Ranking mutants of an antibody Fv against a DUF4186 protein

The target is a DUF4186 domain-containing protein from Bacillota. The site is mostly helical and brings together a stretch in the first third of the chain and the C-terminal end.

Target sequence: MNLTIYNNVINKLQKSKFRSSFKLKQKDIDYINEKGMSMIKRHAVDFINQKLAPANPENDGKQTPMKNHPVFIAMHACACCCRTCLYKWHKIPMNKELTKDEKNYIYGLLIYWIILEYKKHL

Starting Fv: VH: EVQLVESGAEVKKPGSSVKVSCKASGDTSNGFSMSWVRQAPGQGLEWMGGIIPNIGITNYAQKFQGRVTITADESTSTAYMELSSLRSEDTAVYYCARFPYNKSTNIEKVLENFVWGQGTTVTVSS VL: QSALTQPASVSGSLGQSVTISCTGSSSDVGNLKFVSWYQQHPGKAPNLMIYDTNRASGVSNRFSGSKSGNTASLTISGLQAEDEADYYCSSKTSSNLWVFGGGTKLTVL

A model of the two together, with the target as the first chain:
């Protein structure tokens, strides 16, 4: 893959027992197939804007479910589940709204992780 | 019901290229590749390669690596197979077919999407 | 080369049963978990008959599929004239490639 930055970040995350425990299961692959990847990408944009982008999101640190949607699972696997995790793992400042570049970085990482997991089920 | 319709027969000279299209219609599932299988006169079926349109990944049989390119246009539900540097041995019927590319618990949906096109005859002669 | 081995031909009389074998010869295809069977009449595209052990829609219950070890079998009972065709097995490799057996010509006597 020619995505050196995302590969480096994912390699770092895989050293964490907690982060490496998140995987897509067959039911998640079935959901992606049912909705289509373009819909999953739209959901990712919506969830980033709703749950992460505000300067002080409601229920930060508690708001992202760990199951039931491929994007939610990706957020936990990639340490993009809350603003504290974004700061700790990605050096994204807390207490200010996410910039467009920061949103694009998170989006690209989540989608890349989902595709890597999808490939494991081929 | 899912159906695959391929482009018409082609006559080509050695050294040229051919591009065959395959249009899908009906209630297609995202869990299937679009693959190409060829059959030379009097011979068996030979898988050439396929594309997983949902994530844009292609796989090719080693025999055809470097000569075959498979692409898809999701907006028209059409896949394309291009075979270059044609030789007389490439004279065959070229089928497109949908093959499942991961396990699914819904066997009825799998069986409904496991379909073949009518075939495209490609003749390579001097 | 064939990672999947089939007999070149089999024959049977009207009303009898025949079995066509498909054996994986390498580790790439050894467990045959995704085996499928196709019927092909002259001049026509192949038709799916069996996926794993499930009959495709509209396929007679005279056709059945089974698997034991690295060998899958297609059994056709109550042979009819229209069953005379070529039969292929296929499987997906561990490298996510598809392979076909060499095919079996069924003659109905």
């Amino acid at each position: 893959m020619n995505l050196t930055i995302y590969n480096n970040v994912i390699n770092k995350l895989q050293k964490s027992k907690f982060r490496s425990s998140f995987k897509l299961k067959q039911k998640d692959i079935d959901y992606i197939n049912e909705k289509g990847m373009s819909m999953i990408k739209r959901h990712a944009v919506d969830f980033i804007n709703q749950k992460l982008a505000p300067a002080n999101p409601e229920n930060d640190g508690k708001q992202t479910p760990m199951k039931n949607h491929p994007v939610f699972i990706a957020m936990h696997a990639c340490a993009c589940c809350c603003r504290t995790c974004l700061y700790k793992w990605h050096k994204i400042p807390m207490n200010k709204e996410l910039t467009k570049d920061e949103k694009n970085y998170i989006y690209g990482l989540l989608i890349y992780w989902i595709i890597l997991e999808y490939k494991k089920h081929l | 019901e899912v159906q695959l319709v391929e482009s018409g027969a082609e006559v080509k000279k050695p050294g040229s290229s051919v591009k065959v299209s395959c249009k899908a219609s009906g209630d297609t599932s995202n869990g299937f590749s679009m693959s190409w299988v060829r059959q030379a006169p009097g011979q068996g079926l030979e898988w050439m390669g396929g594309i997983i349109p949902n994530i844009g990944i292609t796989n090719y049989a080693q025999k055809f690596q470097g000569r075959v390119t498979i692409t898809a246009d999701e907006s028209t539900s059409t896949a394309y197979m291009e075979l270059s540097s044609l030789r007389s041995e490439d004279t065959a019927v070229y089928y497109c077919a949908r093959f499942p590319y991961n396990k699914s618990t819904n066997i009825e949906k799998v069986l409904e999407n496991f379909v073949w096109g009518q075939g495209t005859t490609v003749t390579v002669s001097s | 080369q064939s990672a999947l081995t089939q007999p070149a031909s089999v024959s049977g009389s009207l009303g009898q049963s025949v079995t066509i074998s498909c054996t994986g010869s390498s580790s790439d295809v050894g467990n045959l978990k995704f085996v499928s069977w196709y019927q092909q009449h002259p001049g026509k595209a192949p038709n799916l008959m069996i996926y794993d052990t499930n009959r495709a829609s509209g396929v007679s219950n005279r056709f059945s599929g089974s698997k034991s070890g690295n060998t899958a079998s297609l059994t056709i009972s109550g042979l009819q004239a229209e069953d005379e065709a070529d039969y292929y097995c296929s499987s997906k490799t561990s490298s996510n490639l598809w392979v076909f057996g060499g095919g079996t010509k069924l003659t109905v006597l």

Numbering runs sequentially along each chain, without an antibody scheme. On the target, the site covers parts of Gln26 to Ser38 and Ile115 to Leu122. All structures here are predicted, and each effect comes from a model's rating of the interface, so nothing is measured. Every mutant is built on and compared with the best design so far, which I call the baseline.

Here's my read on heavy-chain N54I: a predicted gain in affinity. In CDR-H2, Asn54 hydrogen bonds to the backbone of target Met37. Isoleucine gives up that bond and rests against target Ile32 and Tyr118. These neighbours offer plenty of nonpolar surface, and I infer that covering it is worth more than the polar contact. N54I goes into the baseline.

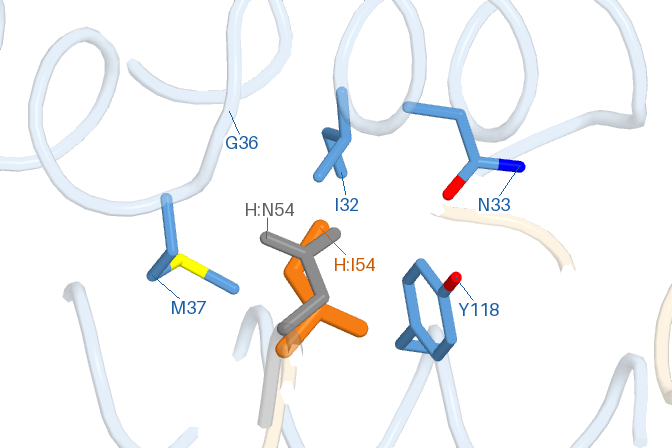
Heavy-chain N54I, with the old side chain in gray, the new one in orange, and target Ile32, Asn33, Gly36, Met37 and Tyr118 in blue. In every panel, a dashed line is a polar contact in that particular model; some don't hold up in repeat predictions, and the text doesn't count them.

The predicted consequence of heavy-chain Y101A is greatly strengthened binding. Tyr101 in CDR-H3 hydrogen bonds to target Tyr118 and lies against both it and Leu122, while alanine only grazes target His121 and Leu122. Elsewhere, heavy-chain Asn30 gains a backbone-to-backbone hydrogen bond with target Asn33. Losing local contacts doesn't explain a gain, but the bulky ring may be keeping the other loops from settling onto the target. Y101A is carried forward.

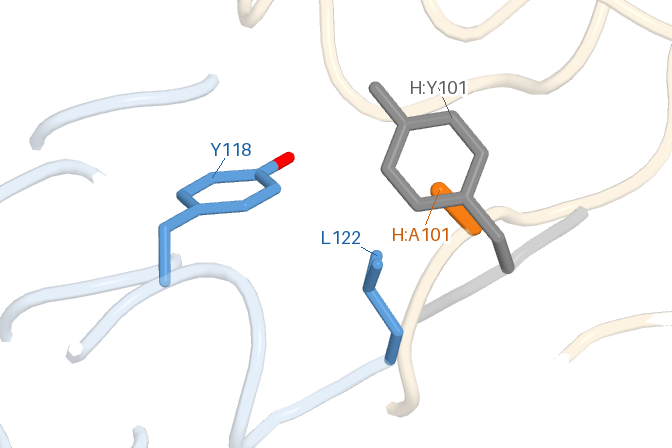
Heavy-chain Y101A beside target Tyr118 and Leu122.

Scoring heavy-chain I54L suggests essentially unchanged binding in the model. In this baseline Ile54 touches target Ile32, Met37 and Tyr118. Leucine keeps those partners and also reaches Gly36. The side chains have the same size and differ in where they branch, so they seem to serve this nonpolar patch about equally well. The baseline keeps Ile54.

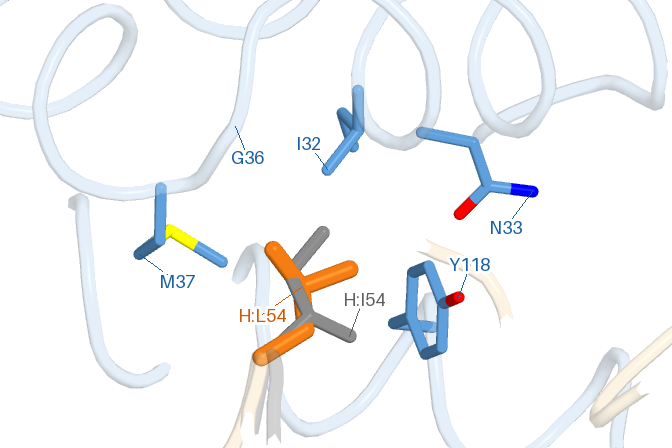
Heavy-chain I54L among target Ile32, Asn33, Gly36, Met37 and Tyr118.

The binder is altered by heavy-chain N106D, and its predicted grip on the target stays about as it was. Neither asparagine nor aspartate at this CDR-H3 position makes a lasting contact with the target. The new negative charge apparently has little to act on, and the mutation is left out.

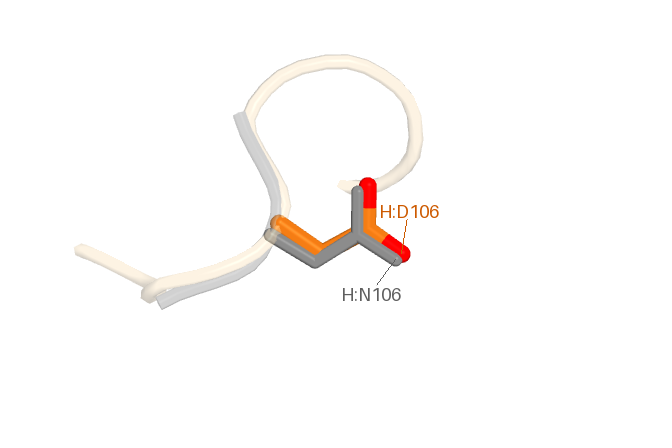
Heavy-chain N106D, with no target residue near enough to draw.

Following heavy-chain I52Y, modelled binding is practically unaltered. Ile52 in CDR-H2 leans on Leu122, the target's C-terminal residue, and tyrosine does the same. There appears to be room for the ring, but it finds no additional partner. Ile52 stays.

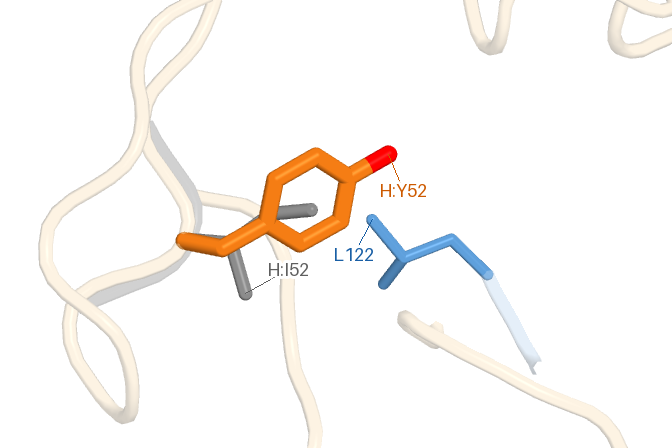
Heavy-chain I52Y next to target Leu122.

For binding to the target, light-chain F34W is predicted to be neutral. Phe34 in CDR-L1 has no consistent contact with the target, and the larger tryptophan just brushes target Leu122. Such a glancing touch probably buries too little surface to matter, and the baseline is unchanged.

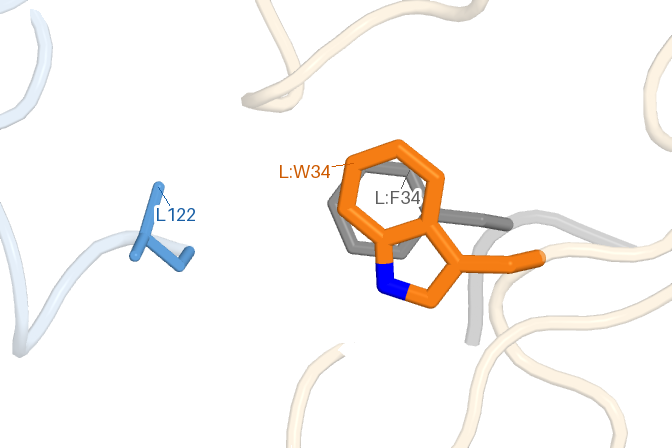
Light-chain F34W near target Leu122.

My read on heavy-chain I55W is a large predicted loss in affinity. Ile55 in CDR-H2 nestles against Ile115 and Tyr118 on the target's C-terminal helix. With tryptophan, the model cannot place the antibody reliably, so there are no new contacts to interpret. My guess is that the indole is too big for the space isoleucine fills. The mutation is dropped.

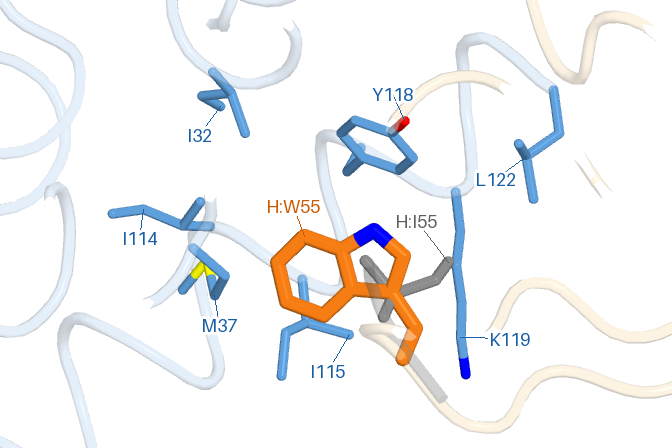
Heavy-chain I55W with target Ile32, Met37, Ile114, Ile115, Tyr118, Lys119 and Leu122.

The computed consequence of heavy-chain T105Y is preserved binding. Thr105 in CDR-H3 hydrogen bonds to target Asp30 through both its backbone and its side chain. Tyrosine trades these bonds for packing against target Gln26, while heavy-chain Lys109 picks up a salt bridge with target Glu34. The gains and losses plausibly cancel, and Thr105 remains.

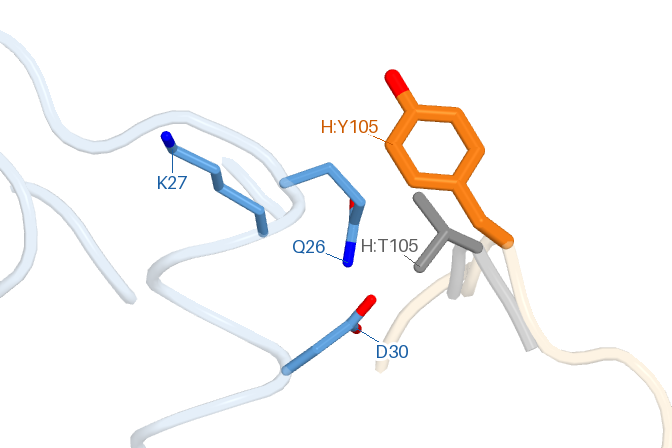
Heavy-chain T105Y alongside target Gln26, Lys27 and Asp30.

Scoring heavy-chain N30T together with G31T suggests much poorer predicted binding. In CDR-H1, Asn30 uses both its backbone and its side chain to hydrogen bond with the backbone of target Asn33, and it sits against Asn33 and Gly36. Heavy-chain Gly31 lightly touches target Asn33 and Tyr118. The double mutant yields no trustworthy bound arrangement. Threonine branches close to the backbone, so it could spoil the asparagine's bonding geometry or crowd the space left by glycine. I can't tell which mutation is responsible, and neither is kept.

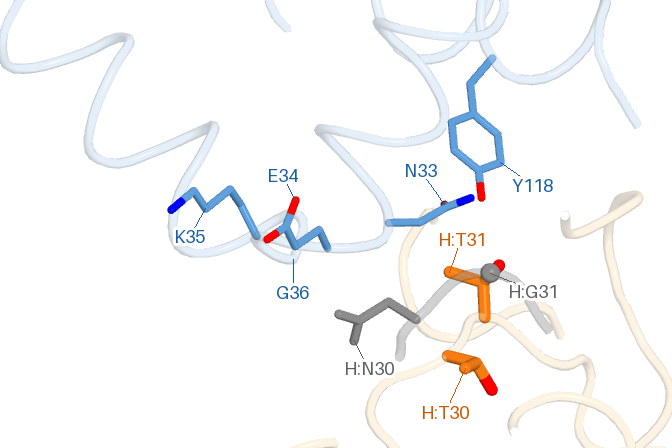
Heavy-chain N30T and G31T with target Asn33, Glu34, Lys35, Gly36 and Tyr118.

The binder is altered by heavy-chain S29Y and I54L, and its modelled grip tightens. Ser29 in CDR-H1 hardly reaches target Asn33, whereas tyrosine lies against that residue and hydrogen bonds to it. Leu54 again adds target Gly36 to the contacts with Ile32, Met37 and Tyr118. Since I54L alone is neutral on this same baseline, the tyrosine is the likely source of the gain, though the two could cooperate. Both mutations enter the baseline.

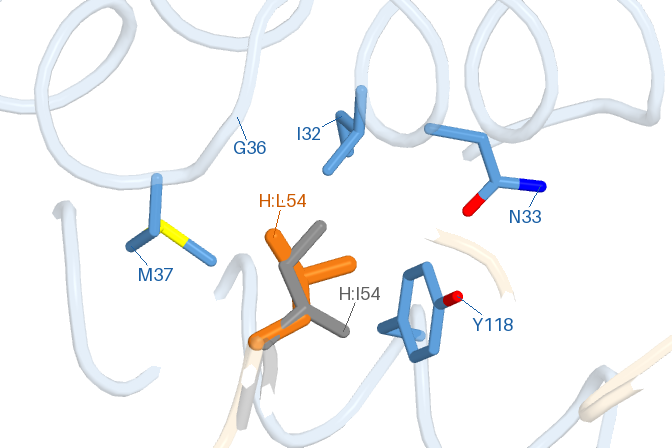
Heavy-chain I54L from the double mutant, with target Ile32, Asn33, Gly36, Met37 and Tyr118.

Following heavy-chain I55W on this new baseline, predicted binding is sharply reduced. This time there is a structure to read. Tryptophan keeps isoleucine's contacts with target Ile115 and Tyr118 and extends to Met37 and Ile114, but heavy-chain Tyr29 loses its hydrogen bond to target Asn33. I infer that making room for the ring disturbs the fit elsewhere, so touching more residues need not help. Ile55 stays.

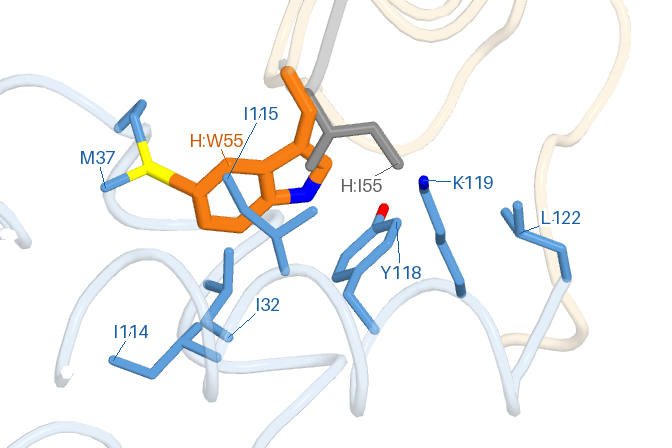
Heavy-chain I55W amid target Ile32, Met37, Ile114, Ile115, Tyr118, Lys119 and Leu122.

For binding to the target, heavy-chain Y29F combined with L54I is predicted to be detrimental. Phenylalanine rests on target Asn33 and Glu34 but has no hydroxyl for the hydrogen bond to Asn33. Ile54 holds on to target Ile32, Met37 and Tyr118 and loses Gly36. Given how alike isoleucine and leucine look in the earlier single mutant, I suspect the missing hydrogen bond. The pair is not carried forward.

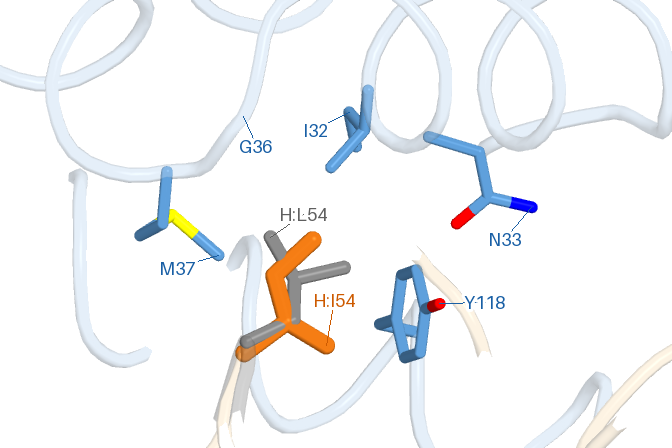
Heavy-chain L54I from the double mutant, with target Ile32, Asn33, Gly36, Met37 and Tyr118.

Here's my read on heavy-chain Y29F alone: an expected loss in affinity. With Leu54 left in place, the only chemical change is removal of the hydroxyl. The ring again contacts target Asn33 and Glu34, and the hydrogen bond to Asn33 is again missing. This supports the idea that aromatic packing alone cannot do the tyrosine's job. The baseline keeps Tyr29.

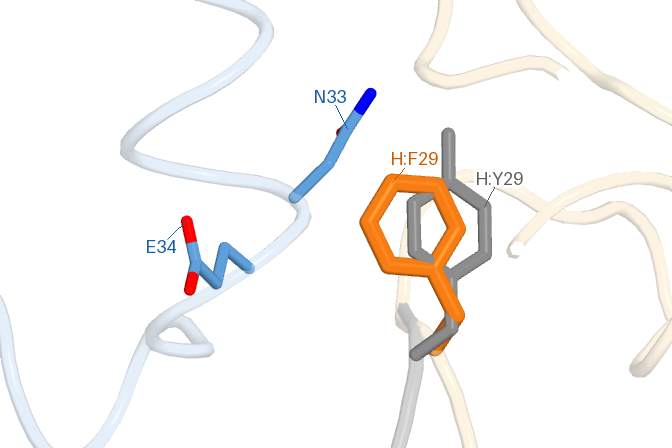
Heavy-chain Y29F beside target Asn33 and Glu34.

Heavy-chain I52L results in roughly preserved binding in the model. Where isoleucine sits against target Leu122, leucine only skims Leu122 and Tyr118. Meanwhile the contact with target Lys119 passes from heavy-chain Ile57 to Ile55. CDR-H2 seems able to absorb the change by redistributing its contacts, and Ile52 is retained.

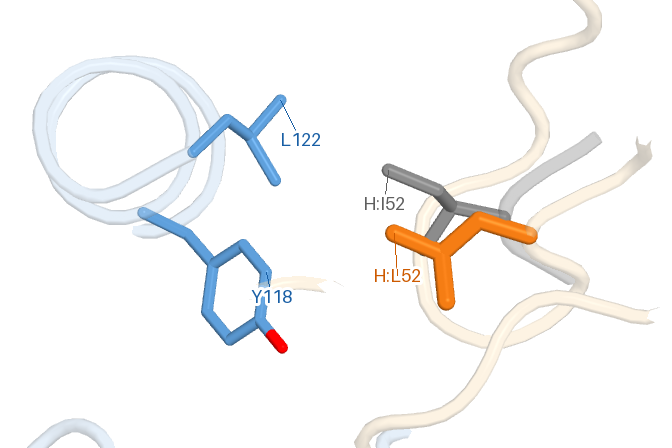
Heavy-chain I52L near target Tyr118 and Leu122.

Scoring heavy-chain L54Y points to poorer predicted binding. Tyrosine still contacts target Met37 and Tyr118 and adds a hydrogen bond to Tyr118, but it gives up leucine's contacts with Ile32 and Gly36. The surrounding interface shifts too. Heavy-chain Tyr29 loses its hydrogen bond to target Asn33, and the side chain of heavy-chain Asn30 switches from the backbone of target Asn33 to that of Met37. Heavy-chain Gly31 gains a backbone hydrogen bond to target Asn33, and heavy-chain Ile55 reaches target Leu122. The larger ring seems to force an arrangement whose new contacts don't repay the lost ones. Leu54 stays.

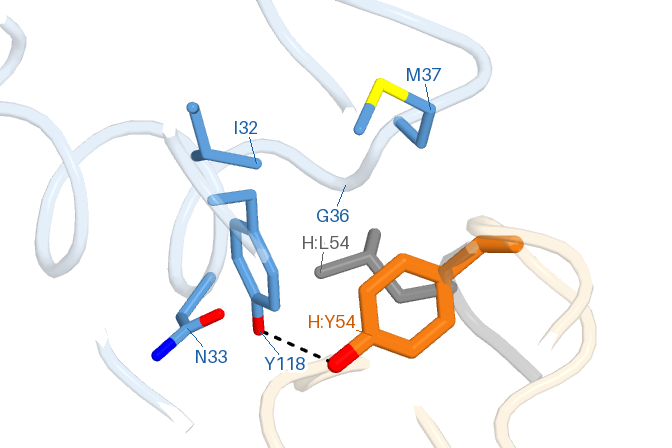
Heavy-chain L54Y among target Ile32, Asn33, Gly36, Met37 and Tyr118.

With heavy-chain N106H, the binder's computed grip is kept much as it was. In this baseline Asn106 has a faint contact with target Glu34, and histidine has the same. As with aspartate, the position looks too peripheral for the swap to count, and it is not adopted.

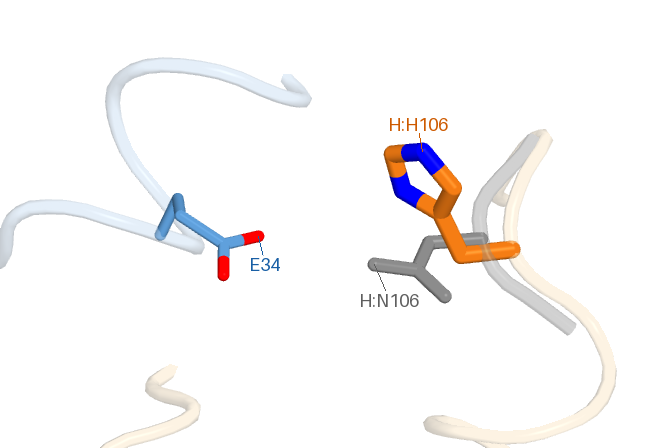
Heavy-chain N106H near target Glu34.

Following heavy-chain T105R, predicted binding is about unaltered. Threonine's hydrogen bond to target Asp30 gives way to a salt bridge with the same residue, and the long arginine side chain runs along target Gln26 and Lys27. Pairing charges at a protein surface costs hydration and side-chain freedom, which may be why there is no net benefit. Thr105 remains.

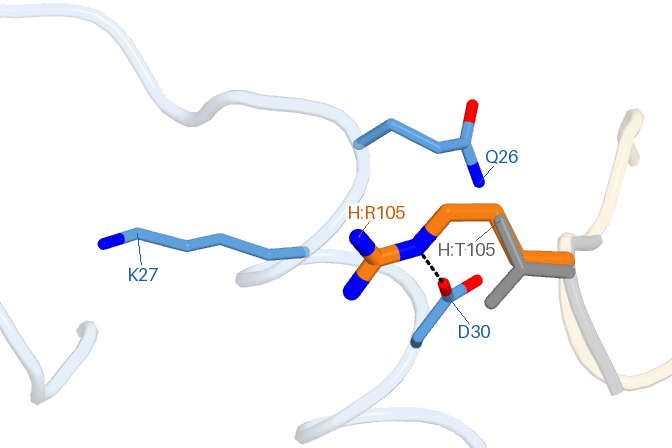
Heavy-chain T105R alongside target Gln26, Lys27 and Asp30.

The best design overall carries heavy-chain S29Y, N54L and Y101A relative to the start, with the light chain unchanged. It ranks far above the starting Fv in predicted binding, and its interface is modelled with confidence.

Final Fv: VH: EVQLVESGAEVKKPGSSVKVSCKASGDTYNGFSMSWVRQAPGQGLEWMGGIIPLIGITNYAQKFQGRVTITADESTSTAYMELSSLRSEDTAVYYCARFPANKSTNIEKVLENFVWGQGTTVTVSS VL: QSALTQPASVSGSLGQSVTISCTGSSSDVGNLKFVSWYQQHPGKAPNLMIYDTNRASGVSNRFSGSKSGNTASLTISGLQAEDEADYYCSSKTSSNLWVFGGGTKLTVL

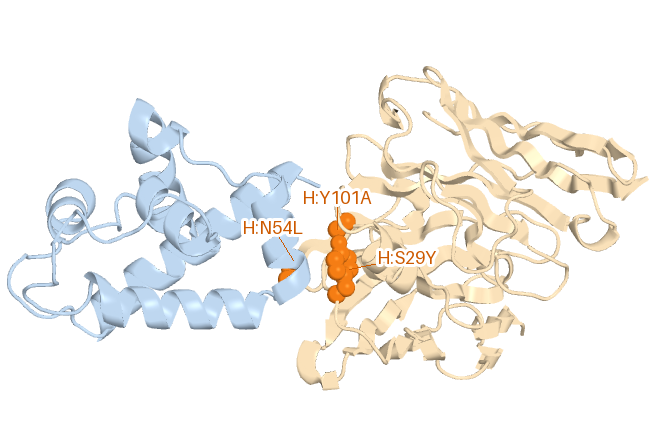
The whole final complex, with the target in pale blue, the binder in pale orange and the side chains that differ from the start as orange spheres.

Against this target, the predictions favor an interface carried mainly by the heavy chain, with polar contacts around target Asn33 next to a snug nonpolar patch. In CDR-H1, that means tyrosine at position 29, hydroxyl included, followed by Asn30 and Gly31. In CDR-H2, it means medium-sized aliphatic side chains: leucine or isoleucine at 54 against target Ile32, Met37 and Tyr118, and isoleucine at 55 against target Ile115 and Tyr118. In CDR-H3, a small alanine is much preferred to tyrosine at 101. The rest of that loop supplies hydrogen bonds in the final model, from Asn102 to target Asn33 and Tyr118, from the Lys103 backbone to target Gln26, and from Thr105 to target Asp30.

Heavy-chain positions 52, 105 and 106 and light-chain position 34 tolerate the mutations tried without gaining from them. What the predictions argue against, all on the heavy chain, is aromatic bulk at 54, 55 or 101, asparagine at 54, removing the hydroxyl at 29, and putting threonines at 30 and 31 together.